# Nanobody substitutions against a DsrE family protein

This site on a DsrE family protein mixes acidic and basic side chains with small nonpolar patches and exposed backbone. A binder has to cover the nonpolar surface while replacing the hydrogen bonds that polar groups give up when they leave water.

Target: MVFAVRHTDVMLKLLGTPHQSDLVTSALRLAQALLDEGAAVQVWACGDATALTCAAFGDSKPVNVAERTVDHPSTGTVIRELLTAYPDRLDWYVCRFCCAERGRSEQISEVVKRPPSQFWQHVRATDKVVAMGVC

Starting nanobody: EVQLVESGGGLVQPGGSLTLSCAASGFTVSGNRAAWYRQAPGKKRELVAGISNSGYTVYMDSVKGRFTISRDNAKNSVYLQMNSLRAEDTAVYYCATPYYTDDGRISVWGQGTLVTVSS

In silico complex, binder last:
Amino acid sequence: MVFAVRHTDVMLKLLGTPHQSDLVTSALRLAQALLDEGAAVQVWACGDATALTCAAFGDSKPVNVAERTVDHPSTGTVIRELLTAYPDRLDWYVCRFCCAERGRSEQISEVVKRPPSQFWQHVRATDKVVAMGVC
Amino acid sequence: EVQLVESGGGLVQPGGSLTLSCAASGFTVSGNRAAWYRQAPGKKRELVAGISNSGYTVYMDSVKGRFTISRDNAKNSVYLQMNSLRAEDTAVYYCATPYYTDDGRISVWGQGTLVTVSS
């Protein structure tokens, strides 16, 4: 069986930790800006970036832990909102190997787990690749 | 063959209501994202409402409280209930969904259904 990757204008390839707000903010801001211009966008999340869409975080409202938390939607909720708003032009892929390696196999249903051996298929399906991340 | 067919458009007076239907064939809407878009003459196509795999919904600001998107898995259909229609809601309405098959994922769009809101 062959998974057919939909054509996109831009791939945002993410590698980084889930707690680096600059990476997350930049990736989401750039994705939104591209979508606002009518571009088709795919995201490929590798490494610790796979935590952004982990189902274990859920979309539950934050519990006030020791009255110190600020009530904000989780990053996973923001990503789900984008995917819901742009089913025609936004796809979010997560590396299956990175998910398994890090115990994050439970991902929100709106994203697609892909084996890393198929990354070339995604590169062939997009006009441009923008790699973003830190070690 | 994979298709989405919109229906339910028509001429309606301001303040009226319409229900748009988007029937899928050749695949199931169960567990898939779907959205309604609209395009008025001379304007870019814009998102109206979306529904996620899990039933989470989004709406453009100008339709919040007036429009409701829903999915009926038994009828393999997505709906847009439009209430309190205004002249600016006049447009061709499109439904879109990605779907997954053994051969891969593709986007599916309908042909569009015209909604005209005028006296």

All structures and outcomes here are computed predictions, untested by experiment. Numbering runs sequentially along each chain and follows no antibody scheme.

At the start, binder Arg33 (CDR1) and Arg105 (CDR3) form salt bridges with target Asp91, while the binder's CDR2 serines hydrogen-bond to target Glu110. Each candidate is built on, and compared with, the best design so far.

## Candidate 1: I51N/Y56K

Following I51N/Y56K, the complex shows severely impaired predicted binding. In CDR2, Ile51 grazes target Thr84, and Tyr56 lies against target Arg80 and Glu81. The variant has no reliable placement. Lysine may be repelled by Arg80, or asparagine may disturb the nanobody's own packing.

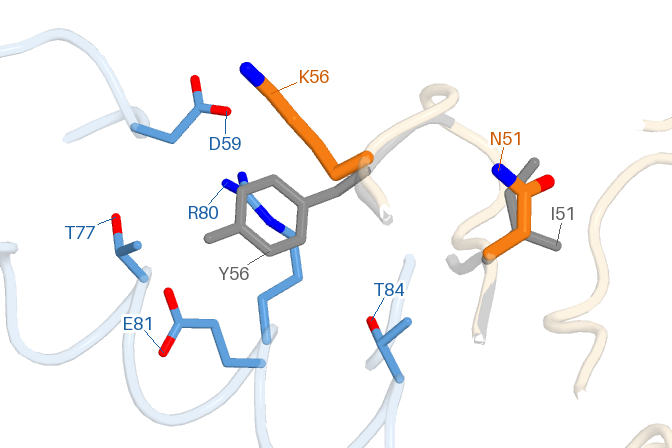
Y56K and I51N on the earlier pose, with old side chains gray, new ones orange, and target residues, including Arg80, Glu81 and Thr84, blue. Each close-up shows one of several predicted models, with close polar atoms joined by dashes; some don't hold up in repeat predictions, and the text doesn't count them.

## Candidate 2: Y56F/Y100Q

In silico, Y56F/Y100Q should raise affinity. Binder Phe56 keeps the packing against target Arg80 and Glu81 but lacks the hydrogen bond to Glu81. In CDR3, residue 100 trades target Phe3 for Ala4, and the slimmer glutamine may fit more easily. Both substitutions are carried forward.

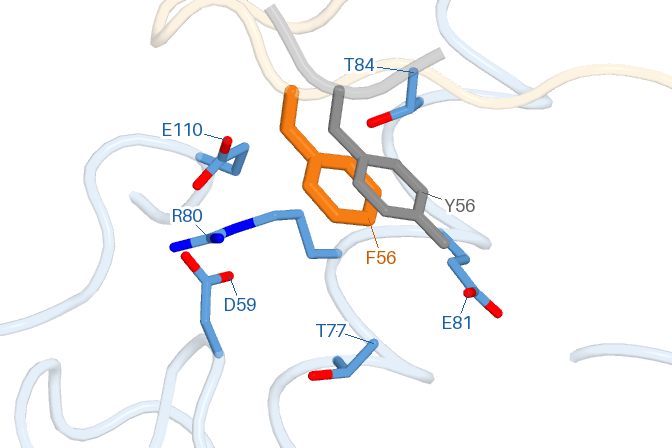
Y56F beside target Arg80 and Glu81.

## Candidate 3: F56Y/G104S

Introduced into the binder, F56Y/G104S gives improved computed affinity. The restored tyrosine again hydrogen-bonds to target Glu81. In CDR3, Ser104 only brushes target Ala4, much as glycine does, but neighbouring Arg105 gains packing against target Asp91, so serine may steady the loop. Both are kept.

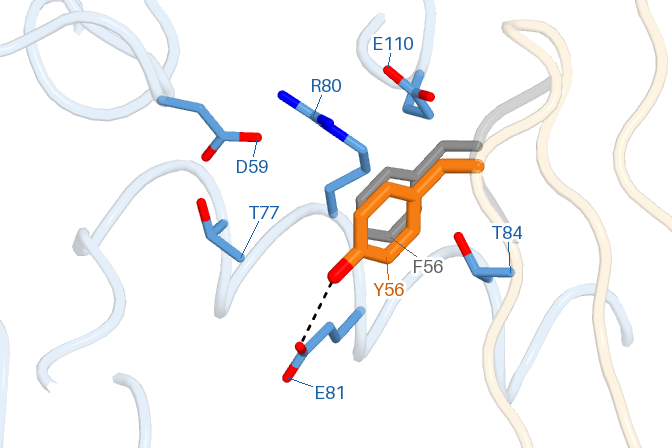
F56Y with target Arg80, Glu81 and Thr84.

## Candidate 4: S54N/S107E

In the best design so far, S54N/S107E produces a large predicted loss in binding. Binder Ser54 hydrogen-bonds to target Glu110, and binder Ser107 to target Arg6 and the Asp88 backbone. No dependable complex emerges for the variant. Both replacements are longer, and glutamate may be repelled by Asp88.

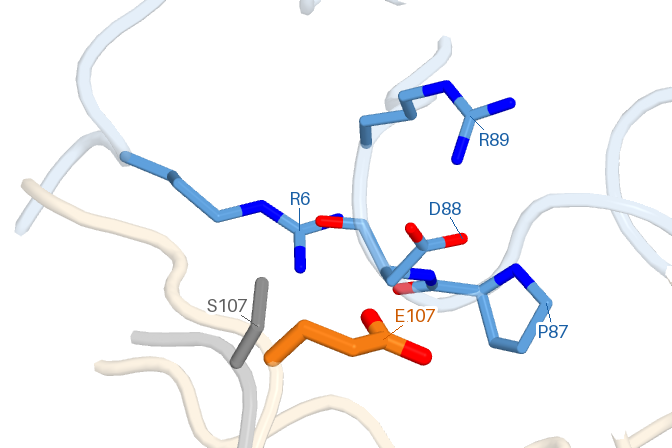
S107E on the earlier pose, near target Arg6 and Asp88.

## Candidate 5: P98I/D103N

Should P98I/D103N be adopted, the target is expected to be held more tightly. Where binder Asp103 only skims target Ala4, Asn103 rests against target Phe3 and hydrogen-bonds to Gln118. Binder Ile98 touches target Pro87 less than proline does. A neutral amide plausibly suits the aromatic neighbour better than a carboxylate, although the effects are not separated. Both are carried forward.

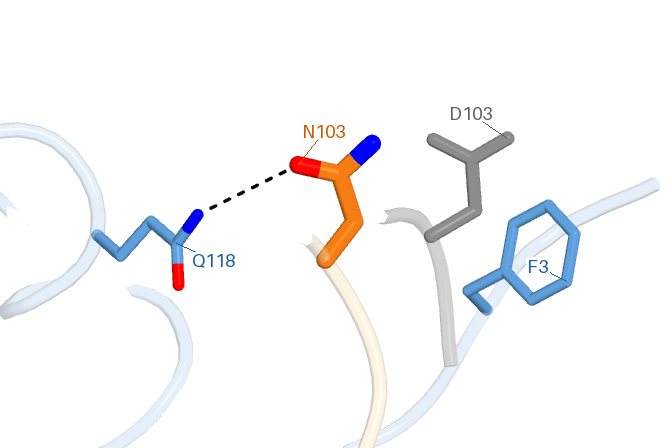
D103N with target Phe3 and Gln118, the old binder overlaid on the new pose.

## Candidate 6: I98G/Q100F

The I98G/Q100F variant is predicted to be a far weaker binder than the best design so far. Binder Gln100 now lies against target Val112, whereas Phe100 finds no lasting partner. The nanobody shifts, and its Tyr37 loses its hydrogen bonds to target Asp88. Glycine may loosen the base of CDR3.

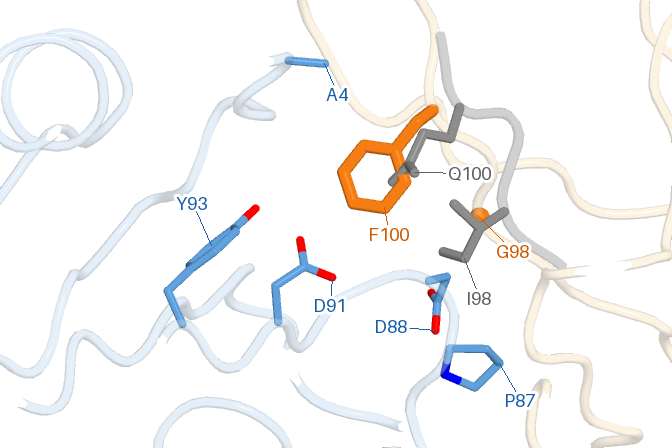
Q100F and I98G near target Pro87, Asp88 and Tyr93, the old binder overlaid on the new pose.

## Candidate 7: I98P/S104G

Following I98P/S104G, modelled binding is greatly impaired. Binder Pro98 regains packing against target Pro87. However, binder Ser104 by now hydrogen-bonds to target Ala4 and Arg114, and glycine keeps neither bond. Backbone bonds from binder Thr101 to target Arg114 and from binder Asp102 to target Gln118 also disappear, suggesting a wider change in loop shape.

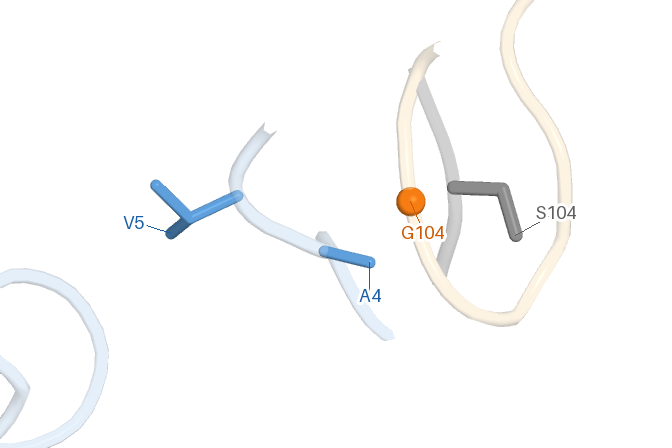
S104G near target Ala4 and Val5, the old binder overlaid on the new pose.

## Candidate 8: N53Q/S104M

In silico, N53Q/S104M should leave affinity about the same. Binder Gln53 retains packing against target Ser109 and Glu110 but drops the bond to the Ser109 backbone. Binder Met104 loses serine's hydrogen bonds and merely grazes target Ala4. Those bonds therefore seem dispensable, and avoiding glycine at 104 may matter more. Neither substitution is kept.

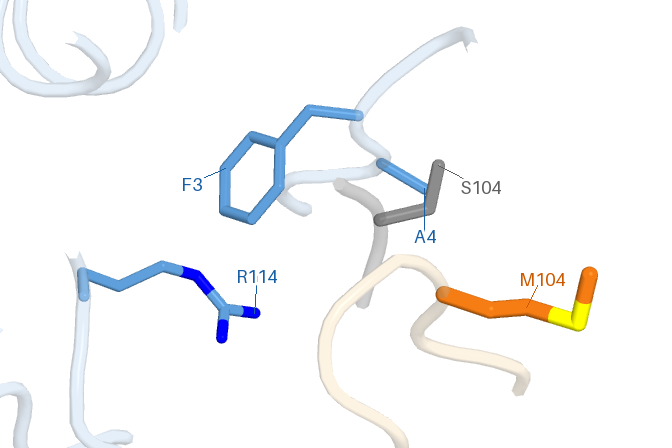
S104M with target Phe3, Ala4 and Arg114.

## Candidate 9: G50L/R105L

Introduced into the binder, G50L/R105L gives a badly compromised predicted affinity, with no trustworthy pose. Binder Arg105 pairs backbone to backbone with target Ala4 and Arg6, lies across Tyr93 and Val112, and salt-bridges Asp91. Leucine cannot supply that charge. Replacing binder Gly50 may also crowd target Thr84.

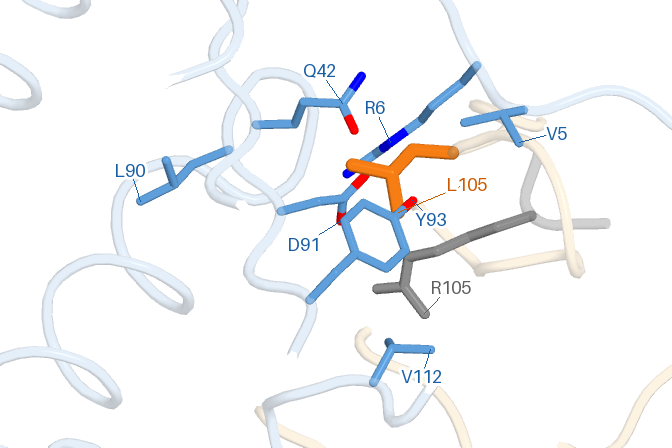
R105L on the earlier pose, near target Asp91, Tyr93 and Val112.

## Candidate 10: R33E/R105S

In the best design so far, R33E/R105S produces a steep loss in computed binding, and placement becomes uncertain. Both arginines that pair with target Asp91 are removed, including the one that hydrogen-bonds to the backbone of target Leu83 and Leu90. Glutamate probably turns attraction to Asp91 into repulsion.

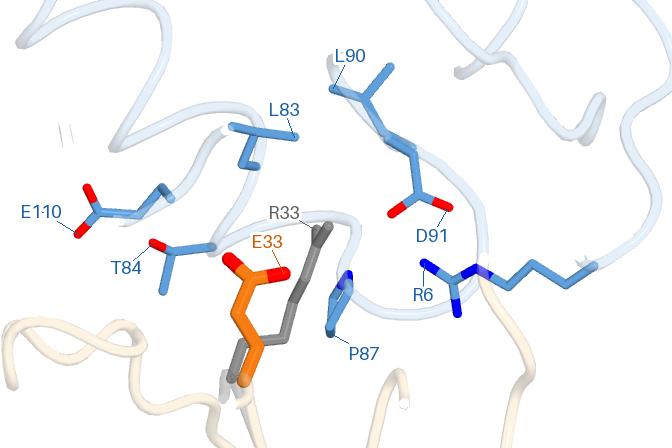
R33E on the earlier pose, near target Leu83, Leu90 and Asp91.

## Candidate 11: A35V/N103Q

Should A35V/N103Q be adopted, the target is predicted to be held about equally tightly. Binder Val35 meets target Pro87 as alanine does, while binder Gln103 gives up target Phe3 and Gln118. The pose shifts, and new packing of binder Val58 against target Glu81 and Ala85 may compensate. The pair is not carried forward.

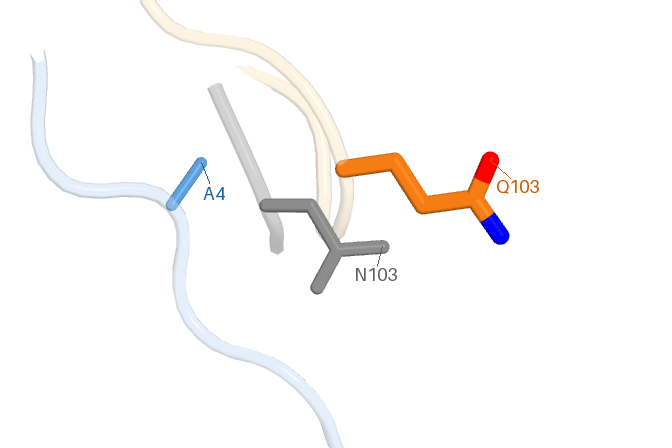
N103Q near target Ala4, the old binder overlaid on the new pose.

## Candidate 12: N53R/Y56W

The N53R/Y56W variant is modelled as a much weaker binder. Binder Asn53 sits against target Ser109 and Glu110, and binder Tyr56 against target Arg80. Both replacements add bulk that CDR2 may not accommodate, but without a reliable pose the cause stays open.

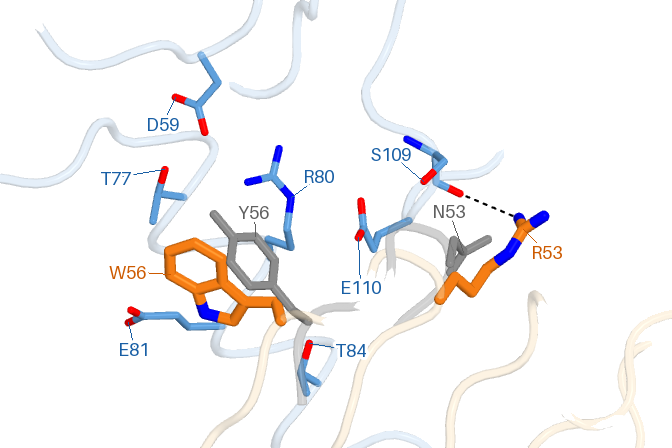
Y56W and N53R with target Arg80, Ser109 and Glu110.

## Candidate 13: Y56V/D102E

Following Y56V/D102E, predicted binding is sharply impaired. Binder Val56 still reaches target Arg80, though with a smaller side chain. The backbone of binder Asp102 hydrogen-bonds to target Arg114 and Gln118, whereas Glu102 holds no stable contact. Since charge is conserved, side-chain length may govern how this turn sits.

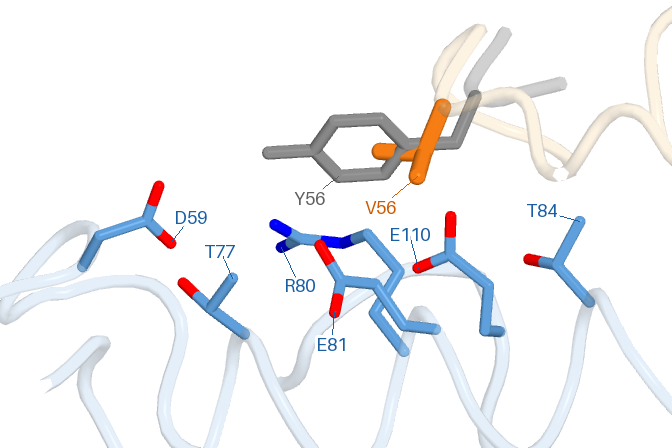
Y56V beside target Arg80 and Glu81.

## Candidate 14: R33E/A35I

In silico, R33E/A35I should lower affinity substantially. No convincing pose is found, even with binder Arg105 retained. Glu33 again would face the like charge of target Asp91, and isoleucine at binder position 35 may be too large beside target Pro87.

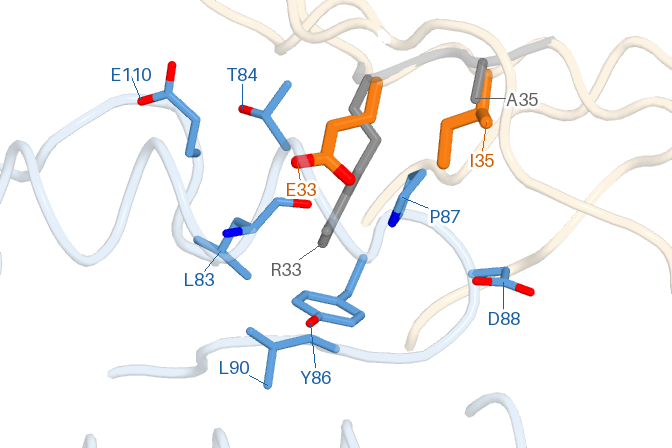
R33E and A35I on the earlier pose, near target Leu83, Pro87 and Leu90.

## Candidate 15: I98L/D102Y

Introduced into the binder, I98L/D102Y gives a heavily compromised computed affinity. Binder Leu98 gains packing against target Pro87, and binder Tyr102 reaches target Met1, but the backbone bonds to target Arg114 and Gln118 are gone. The added nonpolar contact apparently does not replace them.

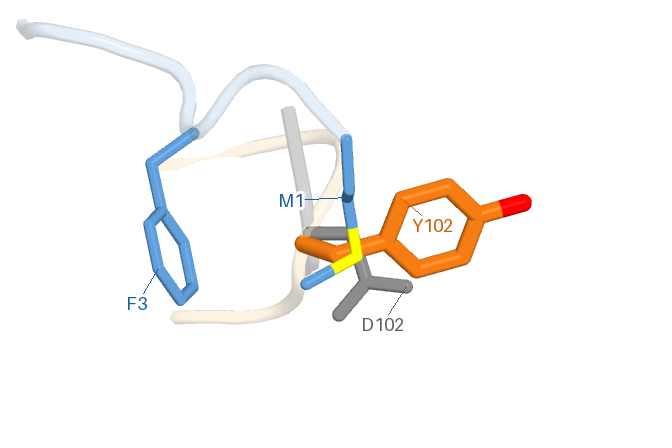
D102Y near target Met1 and Phe3, the old binder overlaid on the new pose.

## Candidate 16: D102Q/S107D

In the best design so far, D102Q/S107D produces a predicted loss in binding. Binder Asp107 converts a hydrogen bond with target Arg6 into a salt bridge. Yet binder Gln102 disengages, and binder Ala35 and Leu47 lose their packing against target Pro87, which together may outweigh the new charge pair.

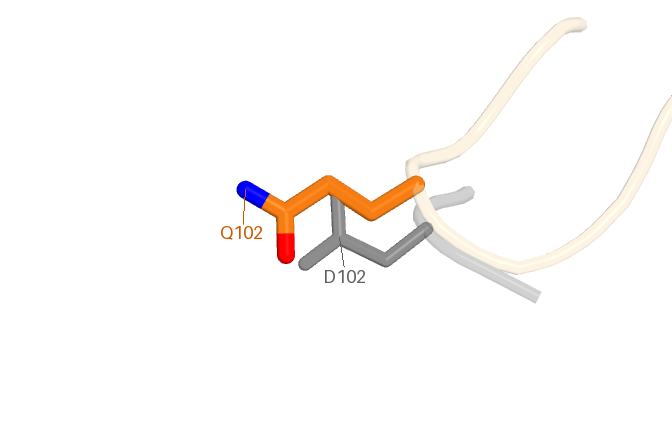
D102Q, the old binder overlaid on the new pose, with no target residue close enough to draw.

## The best design and what the target wants

Candidate 5 is the best overall. It carries P98I/Y100Q/D103N/G104S relative to the start and is predicted to bind far better, with a confidently modelled interface.

Final nanobody: EVQLVESGGGLVQPGGSLTLSCAASGFTVSGNRAAWYRQAPGKKRELVAGISNSGYTVYMDSVKGRFTISRDNAKNSVYLQMNSLRAEDTAVYYCATIYQTDNSRISVWGQGTLVTVSS

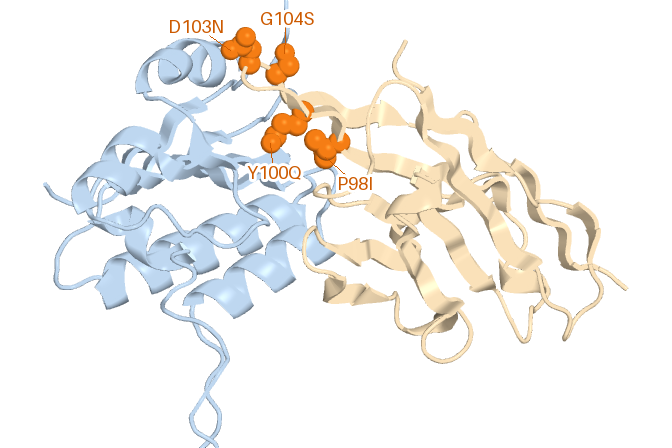
The final complex, with the target pale blue, the binder pale orange and side chains that differ from the start as orange spheres.

Because substitutions come in pairs, preferences at single positions are inferences. The predictions favor arginines at binder positions 33 and 105 around target Asp91, and small hydroxyl side chains at binder 52 and 54 for target Glu110 and at binder 107 for target Arg6. Binder Tyr37 bonds to target Asp88, alanine or valine at binder 35 suits target Pro87, and tyrosine or phenylalanine at binder 56 suits target Arg80.

In CDR3, they favor Ile98, Gln100, Asp102, a neutral amide at 103 and serine or methionine over glycine at 104. Every replacement tried for Asp102 loses its backbone bonds to target Arg114 and Gln118. The predictions argue against acids at binder 33 or 107, added glycines in CDR3 and much extra bulk in CDR2, and against buying one new contact at the cost of the loop's backbone hydrogen bonds.